Mutations in a nanobody directed at Nanoarchaeum equitans DnaG

The target is the DNA primase DnaG of Nanoarchaeum equitans: MAKFAPVQYKYIIKAEFEIDGIVDREDIIGAIFGQTEGLLGMELDLRELQKQGKLGRIEVEYKRVGNKTIGTITIPTSLKAVETSLIAAAIETVDRVGPAKARFRVKEIVDVRSSKREYIRNRAKELFVQLLSKTAPDIEELRRELEEAYYSKQLIEYGEEKLPAGPLVEKSDEIILVEGRADVVNLVKHGILNVLGMNGINIPKSVVELSKRKKVTLFIDGDRGGELVLRNLLAAGADIDYVAVAPPGREVEELTNKEILKALKSKIPLEQYIKNLRISINNDENKEKYKELLSKVFDTKKAIVFDEQFNIIDEKPLEEIDKLPSAYGIAIDKILDNETYAKIKGKYQLILALDSNVNAQERVITLKDIQ

The starting binder is a nanobody, numbered sequentially along its chain: EVQLVESGGGVVQPGGSLRLSCAASGFSFSSYYLYWYRQAAGIERELIASISRGGETNYVDSVKGRFTISRDNSENTMYLQMNSLRAEDTGLYYCAAKSYTYGKNPQWYEYWGQGTLVTVSS

Here is the predicted structure of the unmutated complex.
């Protein structure tokens, strides 16, 4: 058995039950596991969570009262409040124990480490409202809905278009402009309160007018969609001062606090951003060399490493890709996936591949990019 | 074929004793909750005793202290020991076995015997 540290539980779920019959303790526990199976997906499956040590032993106390079994269960968990509340709600769906009808009701979720009762109550109420929906929602979607409901109360509406905004958008001399409501919610969640969102593909007149009065930093996604937003803003006559870009392939709405702060600190003047785009386009002078290297590796099941002059240094079968030396670049005869990237991360500045499923920190050029 | 067969019924004087048996074939009692029901003339069938898979027992008030339910999983048989019988214990006695399986395709299993007659009269 692997040695591990004692599990530190964060929350304890306490629920009451009434069962219309005399049942064994093992069947109470079995019903909880059996009737919640598949409701919350694999990541929140109670058996899997218990195997991982994230869910403690289910403790059951009960009495026989006539032909009924009445009692309580206690479930410790090391999960966060949202996941704990989802599990608690799933337990209330248990309606049979063995051959008997049953009713479960969560009485409370206790914070073992800190006393934040009001926060937990609010989150649990939000979770109940969403679970009253008749569909089995995606758990990541449900998590986002709970957070959106909480932080949406801090948003205001700006302009005739009723744009989503942080509460300081009017008072601040500087505005962070983002594409949509989900981005606004995420920035407000992380304490950025001078943020303004746009609803849809048309550039709102209120945004254009505001941009002429205040300093505007456009905070865009790390893909081609972000560049399109900038072009549309400029065509509409908006006065954008700075551009901040999410990490490559990342959306502003999904960024962590650290990523948001880093991107905003790394903002650049609009003129410099446009210049950088033109420099990237002008890298076409190496385009024929990229084509040549990809052609050499195509359908060979090999990888080729090369120097800054695009001279081949080494080549090996894809199975031995981890044995290739570090170099300026690598060309591979496959789609860049997470497994392959893990083997080459940090060894090269440039990756040439057939296609990519990965948001690599290095520059990736695919067949689609050089057609 | 799945069957439950009761036996041991008969005519007995008030204050007497009987022992009913219920034998299962075609399945194992070990996964089932087991029950004795009683039906007097003109009355709905009533649950009088139950025993869980783990041996936990329960009785209706009218038979507490007089009747004892038990099970022998190795012989696939359930018993009802009836002592201090009264005229109102007259009726048709049924055994039942019930189980519920959880998961993706939940299944309810419920089997009944044909009954054995108990008559308490002088």
């Amino acid at each position: 058995m692997a040695k591990f540290a004692p599990v530190q539980y964060k929350y304890i779920i306490k629920a009451e039950f009434e069962i219309d019959g005399i049942v064994d303790r093992e069947d109470i526990i079995g019903a909880i596991f059996g009737q919640t199976e598949g409701l919350l997906g694999m990541e929140l499956d109670l058996r899997e969570l218990q195997k991982q040590g994230k869910l403690g032993r289910i403790e059951v106390e009960y009495k026989r009262v006539g032909n009924k079994t009445i009692g309580t269960i206690t479930i410790p968990t090391s999960l966060k409040a949202v996941e704990t509340s989802l599990i608690a709600a799933a337990i209330e769906t248990v309606d049979r124990v063995g051959p008997a009808k049953a009713r479960f009701r969560v009485k409370e979720i206790v914070d073992v480490r800190s006393s934040k009762r009001e926060y937990i109550r609010n989150r649990a109420k939000e979770l109940f409202v969403q679970l009253l929906s008749k569909t089995a929602p995606d758990i990541e979607e449900l998590r986002r809905e709970l957070e959106e409901a909480y932080y949406s109360k801090q948003l205001i509406e700006y302009g005739e278009e009723k744009l989503p905004a942080g509460p300081l958008v009017e008072k601040s001399d500087e505005i962070i402009l983002v594409e949509g409501r989900a981005d606004v919610v995420n920035l407000v969640k992380h304490g950025i309160l001078n943020v303004l969102g746009m609803n849809g593909i048309n550039i709102p007149k209120s945004v254009v007018e505001l941009s002429k009065r205040k300093k505007v930093t456009l905070f865009i996604d790390g893909d081609r969609g972000g560049e399109l937003v900038l072009r549309n803003l400029l065509a509409a006559g908006a006065d954008i001062d700075y551009v901040a870009v999410a990490p490559p392939g990342r959306e502003v709405e999904e960024l962590t606090n650290k990523e948001i702060l880093k991107a905003l600190k790394s903002k650049i003047p609009l003129e410099q951003y446009i210049k950088n785009l033109r420099i990237s386009i002008n890298n076409d002078e190496n385009k024929e060399k990229y084509k040549e290297l990809l052609s050499k590796v195509f359908d060979t099941k090999k990888a080729i490493v090369f120097d800054e002059q695009f001279n081949i240094i080494d080549e090996k079968p894809l199975e031995e890709i981890d044995k290739l030396p570090s170099a300026y670049g690598i060309a591979i005869d496959k789609i860049l996936d997470n497994e392959t990237y893990a083997k080459i991360k940090g060894k090269y500045q440039l990756i040439l591949a057939l296609d990519s499923n990965v948001n690599a920190q290095e520059r990736v050029i695919t067949l689609k990019d050089i057609q | 074929e799945v069957q439950l067969v009761e036996s041991g019924g008969g005519v007995v004087q008030p204050g007497g004793s009987l022992r009913l048996s219920c034998a299962a074939s075609g399945f194992s009692f070990s996964s089932y909750y087991l029950y004795w029901y009683r039906q007097a003339a003109g009355i709905e069938r009533e649950l009088i005793a139950s025993i869980s898979r783990g041996g936990e027992t329960n009785y209706v008030d009218s038979v507490k202290g007089r009747f004892t339910i038990s099970r022998d999983n190795s012989e696939n048989t359930m018993y009802l020991q009836m002592n201090s019988l009264r005229a109102e214990d007259t009726g048709l006695y049924y055994c039942a076995a019930k189980s519920y399986t959880y998961g993706k395709n939940p299944q309810w299993y419920e089997y009944w015997g044909q009954g054995t007659l108990v008559t308490v009269s002088s």

All structures and binding effects described here are predicted by computation, and none is measured.

Round 1 introduces p.Tyr100Phe and p.Tyr102Glu, and computationally the variant binds comparably to the starting design, which is retained. In the binder's CDR3 loop, Phe100 rests against target Arg96 and Gly98 as tyrosine does, suggesting that the hydroxyl is dispensable. Glu102 gives up tyrosine's packing on target Gly34 and Gln35 and its hydrogen bond to the Gly98 backbone, but hydrogen-bonds to Gln35. That bond and new contacts from binder Glu1 outside the main site may offset the losses.

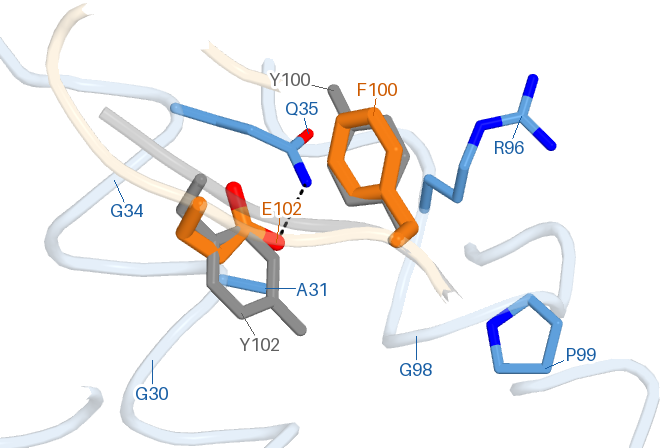
p.Tyr100Phe and p.Tyr102Glu near target Gln35, Arg96 and Gly98, with the old binder laid onto the new pose (old side chains gray, new ones orange, target residues blue). Dashes in these pictures mark polar contacts in a single prediction; the text follows the consensus of the predictions, so the two can differ.

Round 2 combines p.Gly103Asp and p.Trp108Leu in CDR3, and the sequence is predicted to bind more tightly. Leu108 keeps tryptophan's contact with target Pro99 but no longer reaches Arg96. Gly103 only grazes the target, Asp103 makes no lasting contact, and binder Tyr102 loses its contact with target Gly30. A smaller hydrophobic side chain appears sufficient against the proline ring, although the contacts do not explain the gain. Both mutations are carried forward.

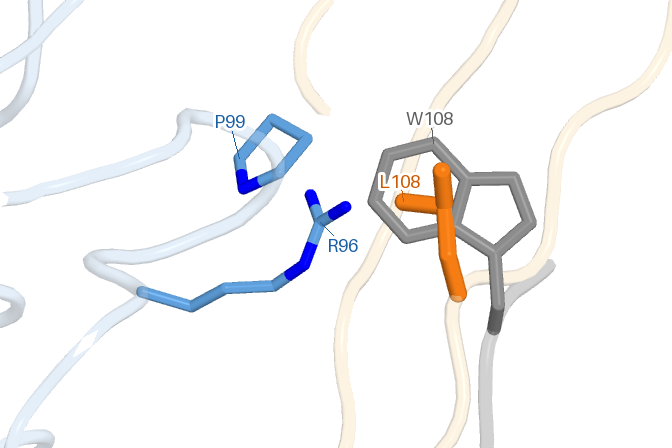
p.Trp108Leu beside target Arg96 and Pro99.

In round 3, with p.Ser50Tyr and p.Asp103Gly, predicted binding worsens, and neither is kept. Ser50, in the binder's CDR2, only brushes target Ile22, whereas Tyr50 packs against it and hydrogen-bonds to its backbone. Gly103 lightly touches target Gly34. The binder also shifts on the target, so accommodating the bulky ring may cost more than its new contacts return.

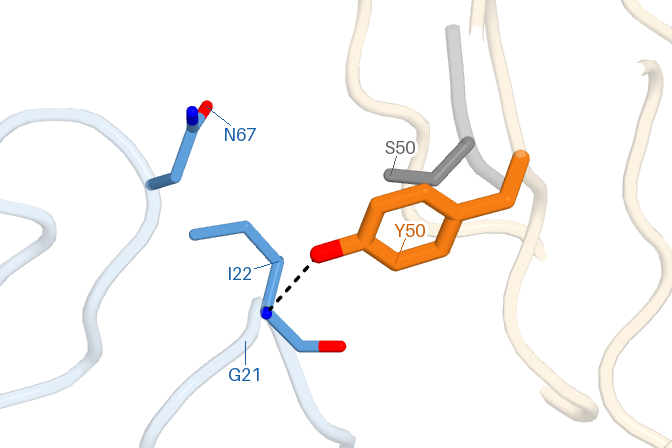
p.Ser50Tyr beside target Gly21, Ile22 and Asn67.

The round 4 variant, carrying p.Tyr33Gln and p.Tyr102His, is expected to bind far less avidly than the best design so far and is discarded. Tyr33, in the binder's CDR1, lies against target Val23, Asp27 and Pro99 and hydrogen-bonds to Asp27 and the Asp24 backbone. Binder Tyr102 covers target Ala31, Gly34 and Gln35 and bonds to the Gly98 backbone. The variant cannot be placed reliably on the target. At least one tyrosine probably anchors the interface, but the paired change does not show which.

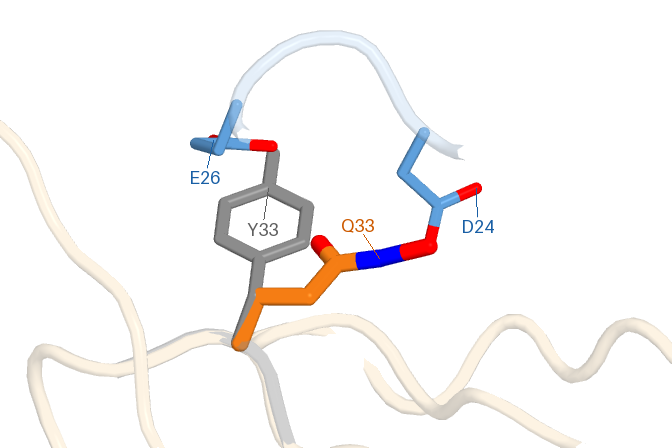
p.Tyr33Gln near target Asp24 and Glu26, with the old binder laid onto the new pose.

When round 5 introduces p.Ser50Ala and p.Asp103Gly, modelled binding is essentially unchanged, and the best design so far stands. Binder Ala50 sets its methyl group against target Ile22, Gly103 grazes target Gly34, and binder Asn58 gains contact with target Arg64. A small nonpolar residue seems to fit at position 50 without offering a clear advantage.

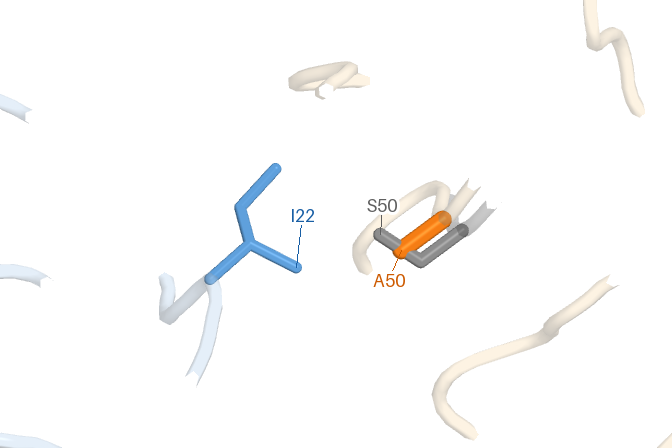
p.Ser50Ala beside target Ile22.

Round 6 pairs p.Thr57Glu with p.Asp103Gly, and the predicted consequence for complex formation is a slight gain. Neither position contacts the target consistently, before or after. The neighboring binder residue Glu56 now leans on target Ile22, so a small adjustment of CDR2 may contribute. This variant becomes the best design so far, differing from the start by p.Thr57Glu and p.Trp108Leu.

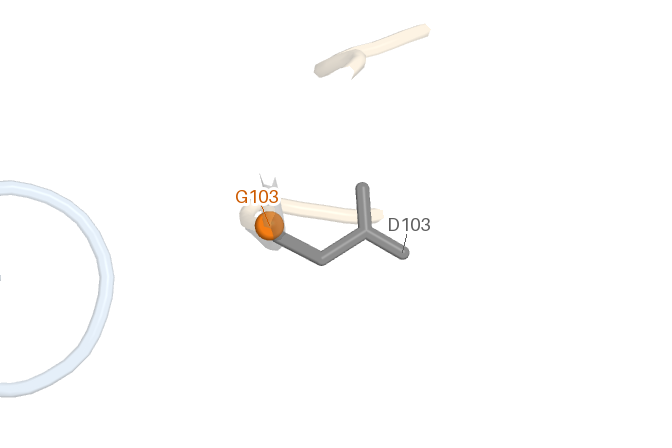
p.Asp103Gly, with no target residue close enough to be drawn.

Round 7 tests p.Ser50Gln and p.Glu57Thr, and computationally this binder performs comparably to the best design so far, which is retained. Unlike serine, Gln50 reaches target Ile22 and hydrogen-bonds to target Asn67, while binder position 57 stays out of contact. The cost of ordering a flexible polar side chain and stripping its water may cancel the added interactions.

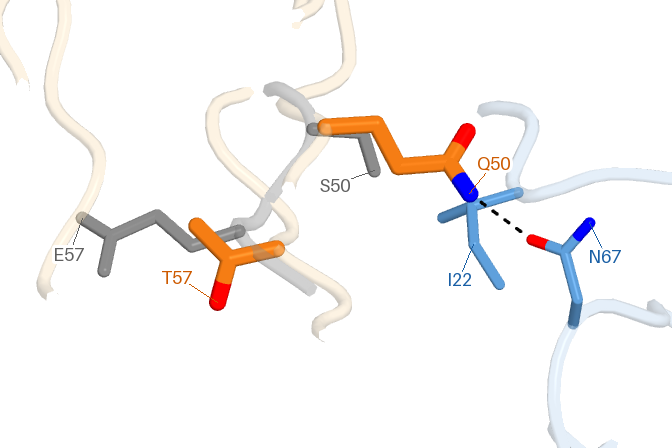
p.Ser50Gln and p.Glu57Thr with target Ile22 and Asn67.

In round 8, the sequence containing p.Glu57Thr and p.Tyr100Trp probably binds more loosely, according to the prediction, and is not kept. Binder Trp100 leaves target Arg96, stays on Gly98 and reaches Asp27 and Pro99, while the Thr57 backbone bonds to target Arg64. The binder moves, and its Tyr102 loses both the contact with target Gln35 and the bond to the Gly98 backbone. The larger indole may be displacing a useful neighbor.

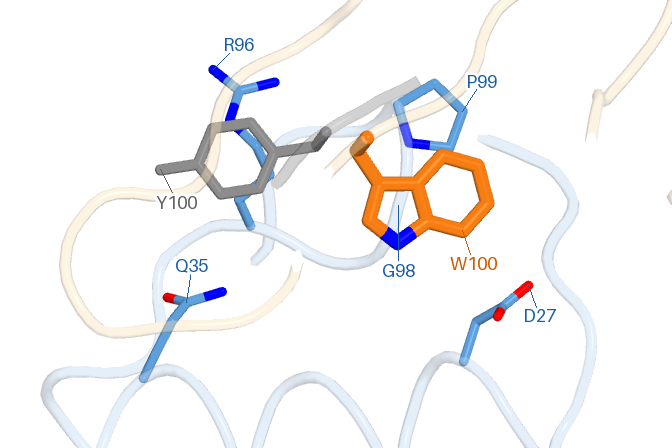
p.Tyr100Trp among target Asp27, Gln35, Arg96, Gly98 and Pro99.

In round 9, with p.Leu34Met alone, computed binding worsens, so leucine stays. Neither residue at this CDR1 position has a stable contact with the target. Binder Asn58 gains a hydrogen bond to target Asn67, while binder Glu56 draws away from target Ile22 and the like-charged Asp24. These mixed changes do not explain the loss, though an indirect effect on the adjacent binder Tyr33 is conceivable.

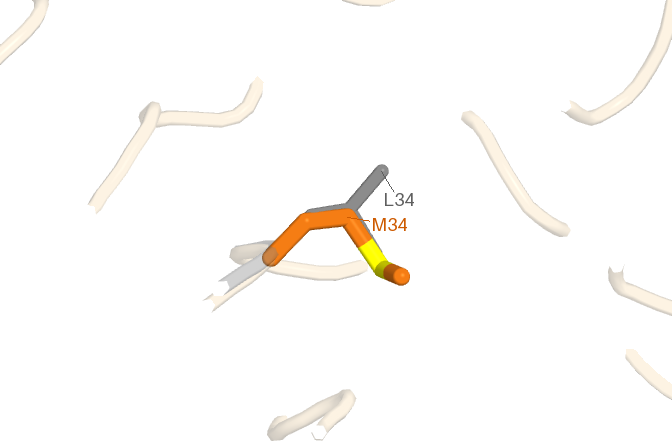
p.Leu34Met, with no target residue close enough to be drawn.

The round 10 variant, carrying p.Ser52Thr, p.Asn58Tyr and p.Ser99Arg, is expected to bind more avidly than the best design so far. In CDR2, Thr52 preserves serine's hydrogen bond to target Asp24 and, with its extra methyl group, packs against Ile22, Val23 and Asp24. Tyr58 keeps asparagine's contact with target Ile22 and extends over the loop residues Gly66 and Asn67. In CDR3, Arg99 loses serine's faint contact with target Pro99. Fuller CDR2 packing is a plausible cause, although no mutation is tested alone. All three are carried forward.

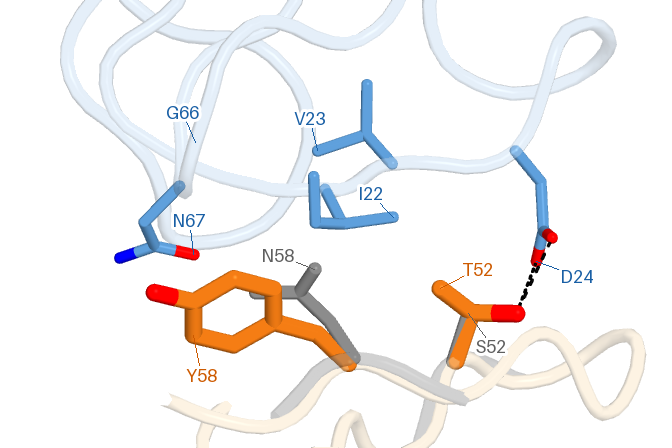
p.Ser52Thr and p.Asn58Tyr near target Ile22, Val23, Asp24, Gly66 and Asn67, with the old binder laid onto the new pose.

When round 11 introduces p.Glu57Thr alone, predicted binding is essentially unchanged, and Glu57 is retained. Neither side chain engages the target, though binder Glu56 loses its contact with target Ile22. In this background, both that contact and the charge at position 57 appear to matter little.

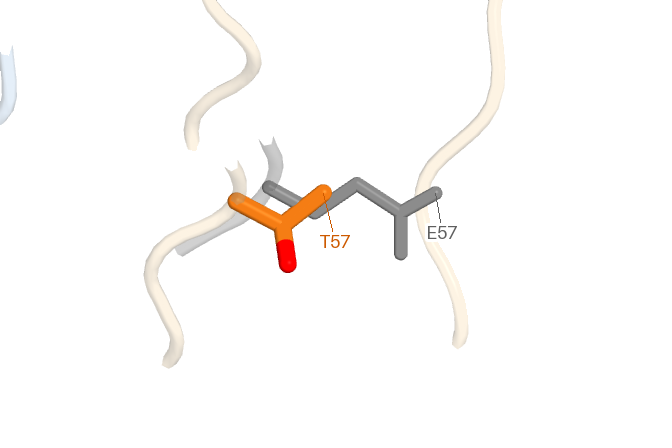
p.Glu57Thr, with no target residue close enough to be drawn.

Round 12 combines p.Ser50Arg, p.Glu57Thr and p.Arg99Ser, and the computed consequence for binding is a large loss, so none is kept. Where Ser50 makes no steady contact, Arg50 lies against target Ile22 and bonds to Asn67. Binder Thr57 stays clear of the target, and Ser99 grazes target Pro99. Gln50 makes the same contacts in round 7 without apparent penalty, so they do not explain the result. Since p.Glu57Thr alone is neutral, arginine's size and charge at position 50 are suspect, but removing Arg99 may also contribute.

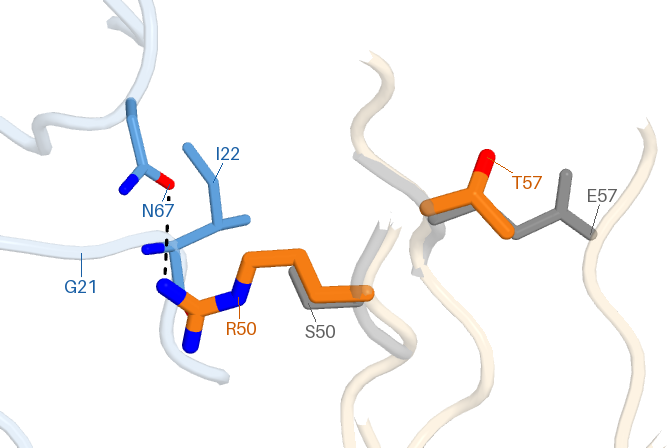
p.Ser50Arg and p.Glu57Thr with target Gly21, Ile22 and Asn67.

In round 13, with p.Glu56Leu, modelled binding holds, and the best design so far stands. Binder Glu56 touches target Ile22 and forms a salt bridge with Arg64, but sits near the negatively charged Asp24. Leu56 packs against both Ile22 and Arg64. Losing the attraction seems to be balanced by relief of the repulsion and added nonpolar contact.

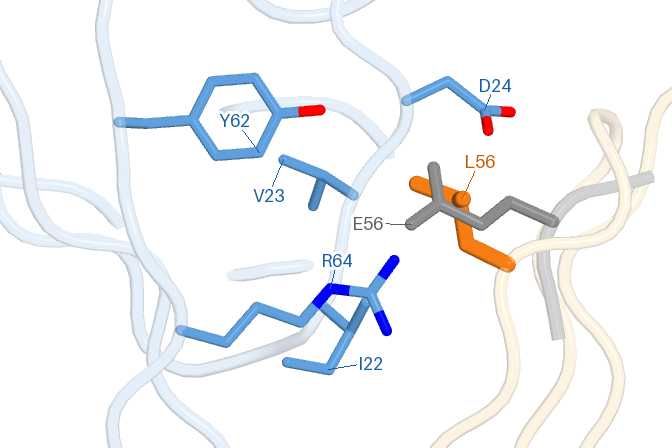
p.Glu56Leu among target Ile22, Val23, Asp24, Tyr62 and Arg64.

The round 14 variant, carrying p.Tyr33Arg and p.Lys104Glu, is predicted to bind far less avidly and is discarded. No dependable arrangement of the complex emerges. Binder Lys104 has no regular target contact to lose, whereas Tyr33 supplies ring packing and hydrogen bonds around target Asp24 and Asp27. Together with round 4, this points to the tyrosine, although neither round isolates it. A positive charge near these acidic residues appears to be no substitute.

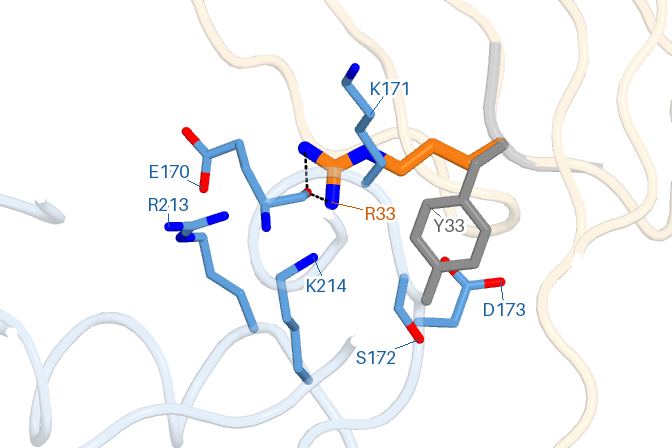
p.Tyr33Arg with target Glu170, Lys171, Asp173 and Arg213, and the old binder laid onto the new pose.

The best design overall comes from round 10 and is predicted to bind far better than the start. It carries p.Ser52Thr, p.Thr57Glu, p.Asn58Tyr, p.Ser99Arg and p.Trp108Leu: EVQLVESGGGVVQPGGSLRLSCAASGFSFSSYYLYWYRQAAGIERELIASITRGGEEYYVDSVKGRFTISRDNSENTMYLQMNSLRAEDTGLYYCAAKRYTYGKNPQLYEYWGQGTLVTVSS

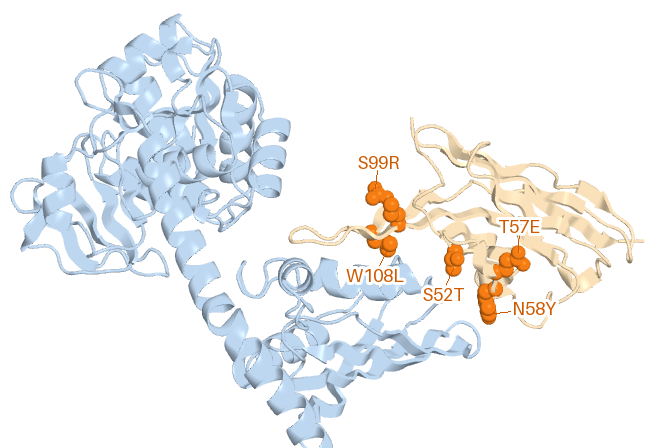
The whole final complex, with the target pale blue, the binder pale orange and side chains that differ from the start as orange spheres.

The predictions favor a binder whose Tyr33 spans target Val23, Asp27 and Pro99. In CDR2, the Arg53 and Gly54 backbones bond to target Asp24, and Arg53 pairs with target Asp27. Thr52 and Tyr58, favored in combination with Arg99, add close packing around target Ile22 while preserving the hydrogen bond to Asp24. In CDR3, the favored arrangement has a tyrosine-sized ring at position 100, Tyr102 against the target helix, and Lys98 and Leu108 on target Pro99. Binder position 56 accepts glutamate or leucine, position 57 glutamate or threonine, and position 50 serine, alanine or glutamine. The predictions disfavor Met34, variants that replace Tyr33 or put tyrosine or arginine at position 50, and probably the variant with Trp100. In both rounds where a larger ring gains contacts while the binder shifts, predicted binding fails to benefit.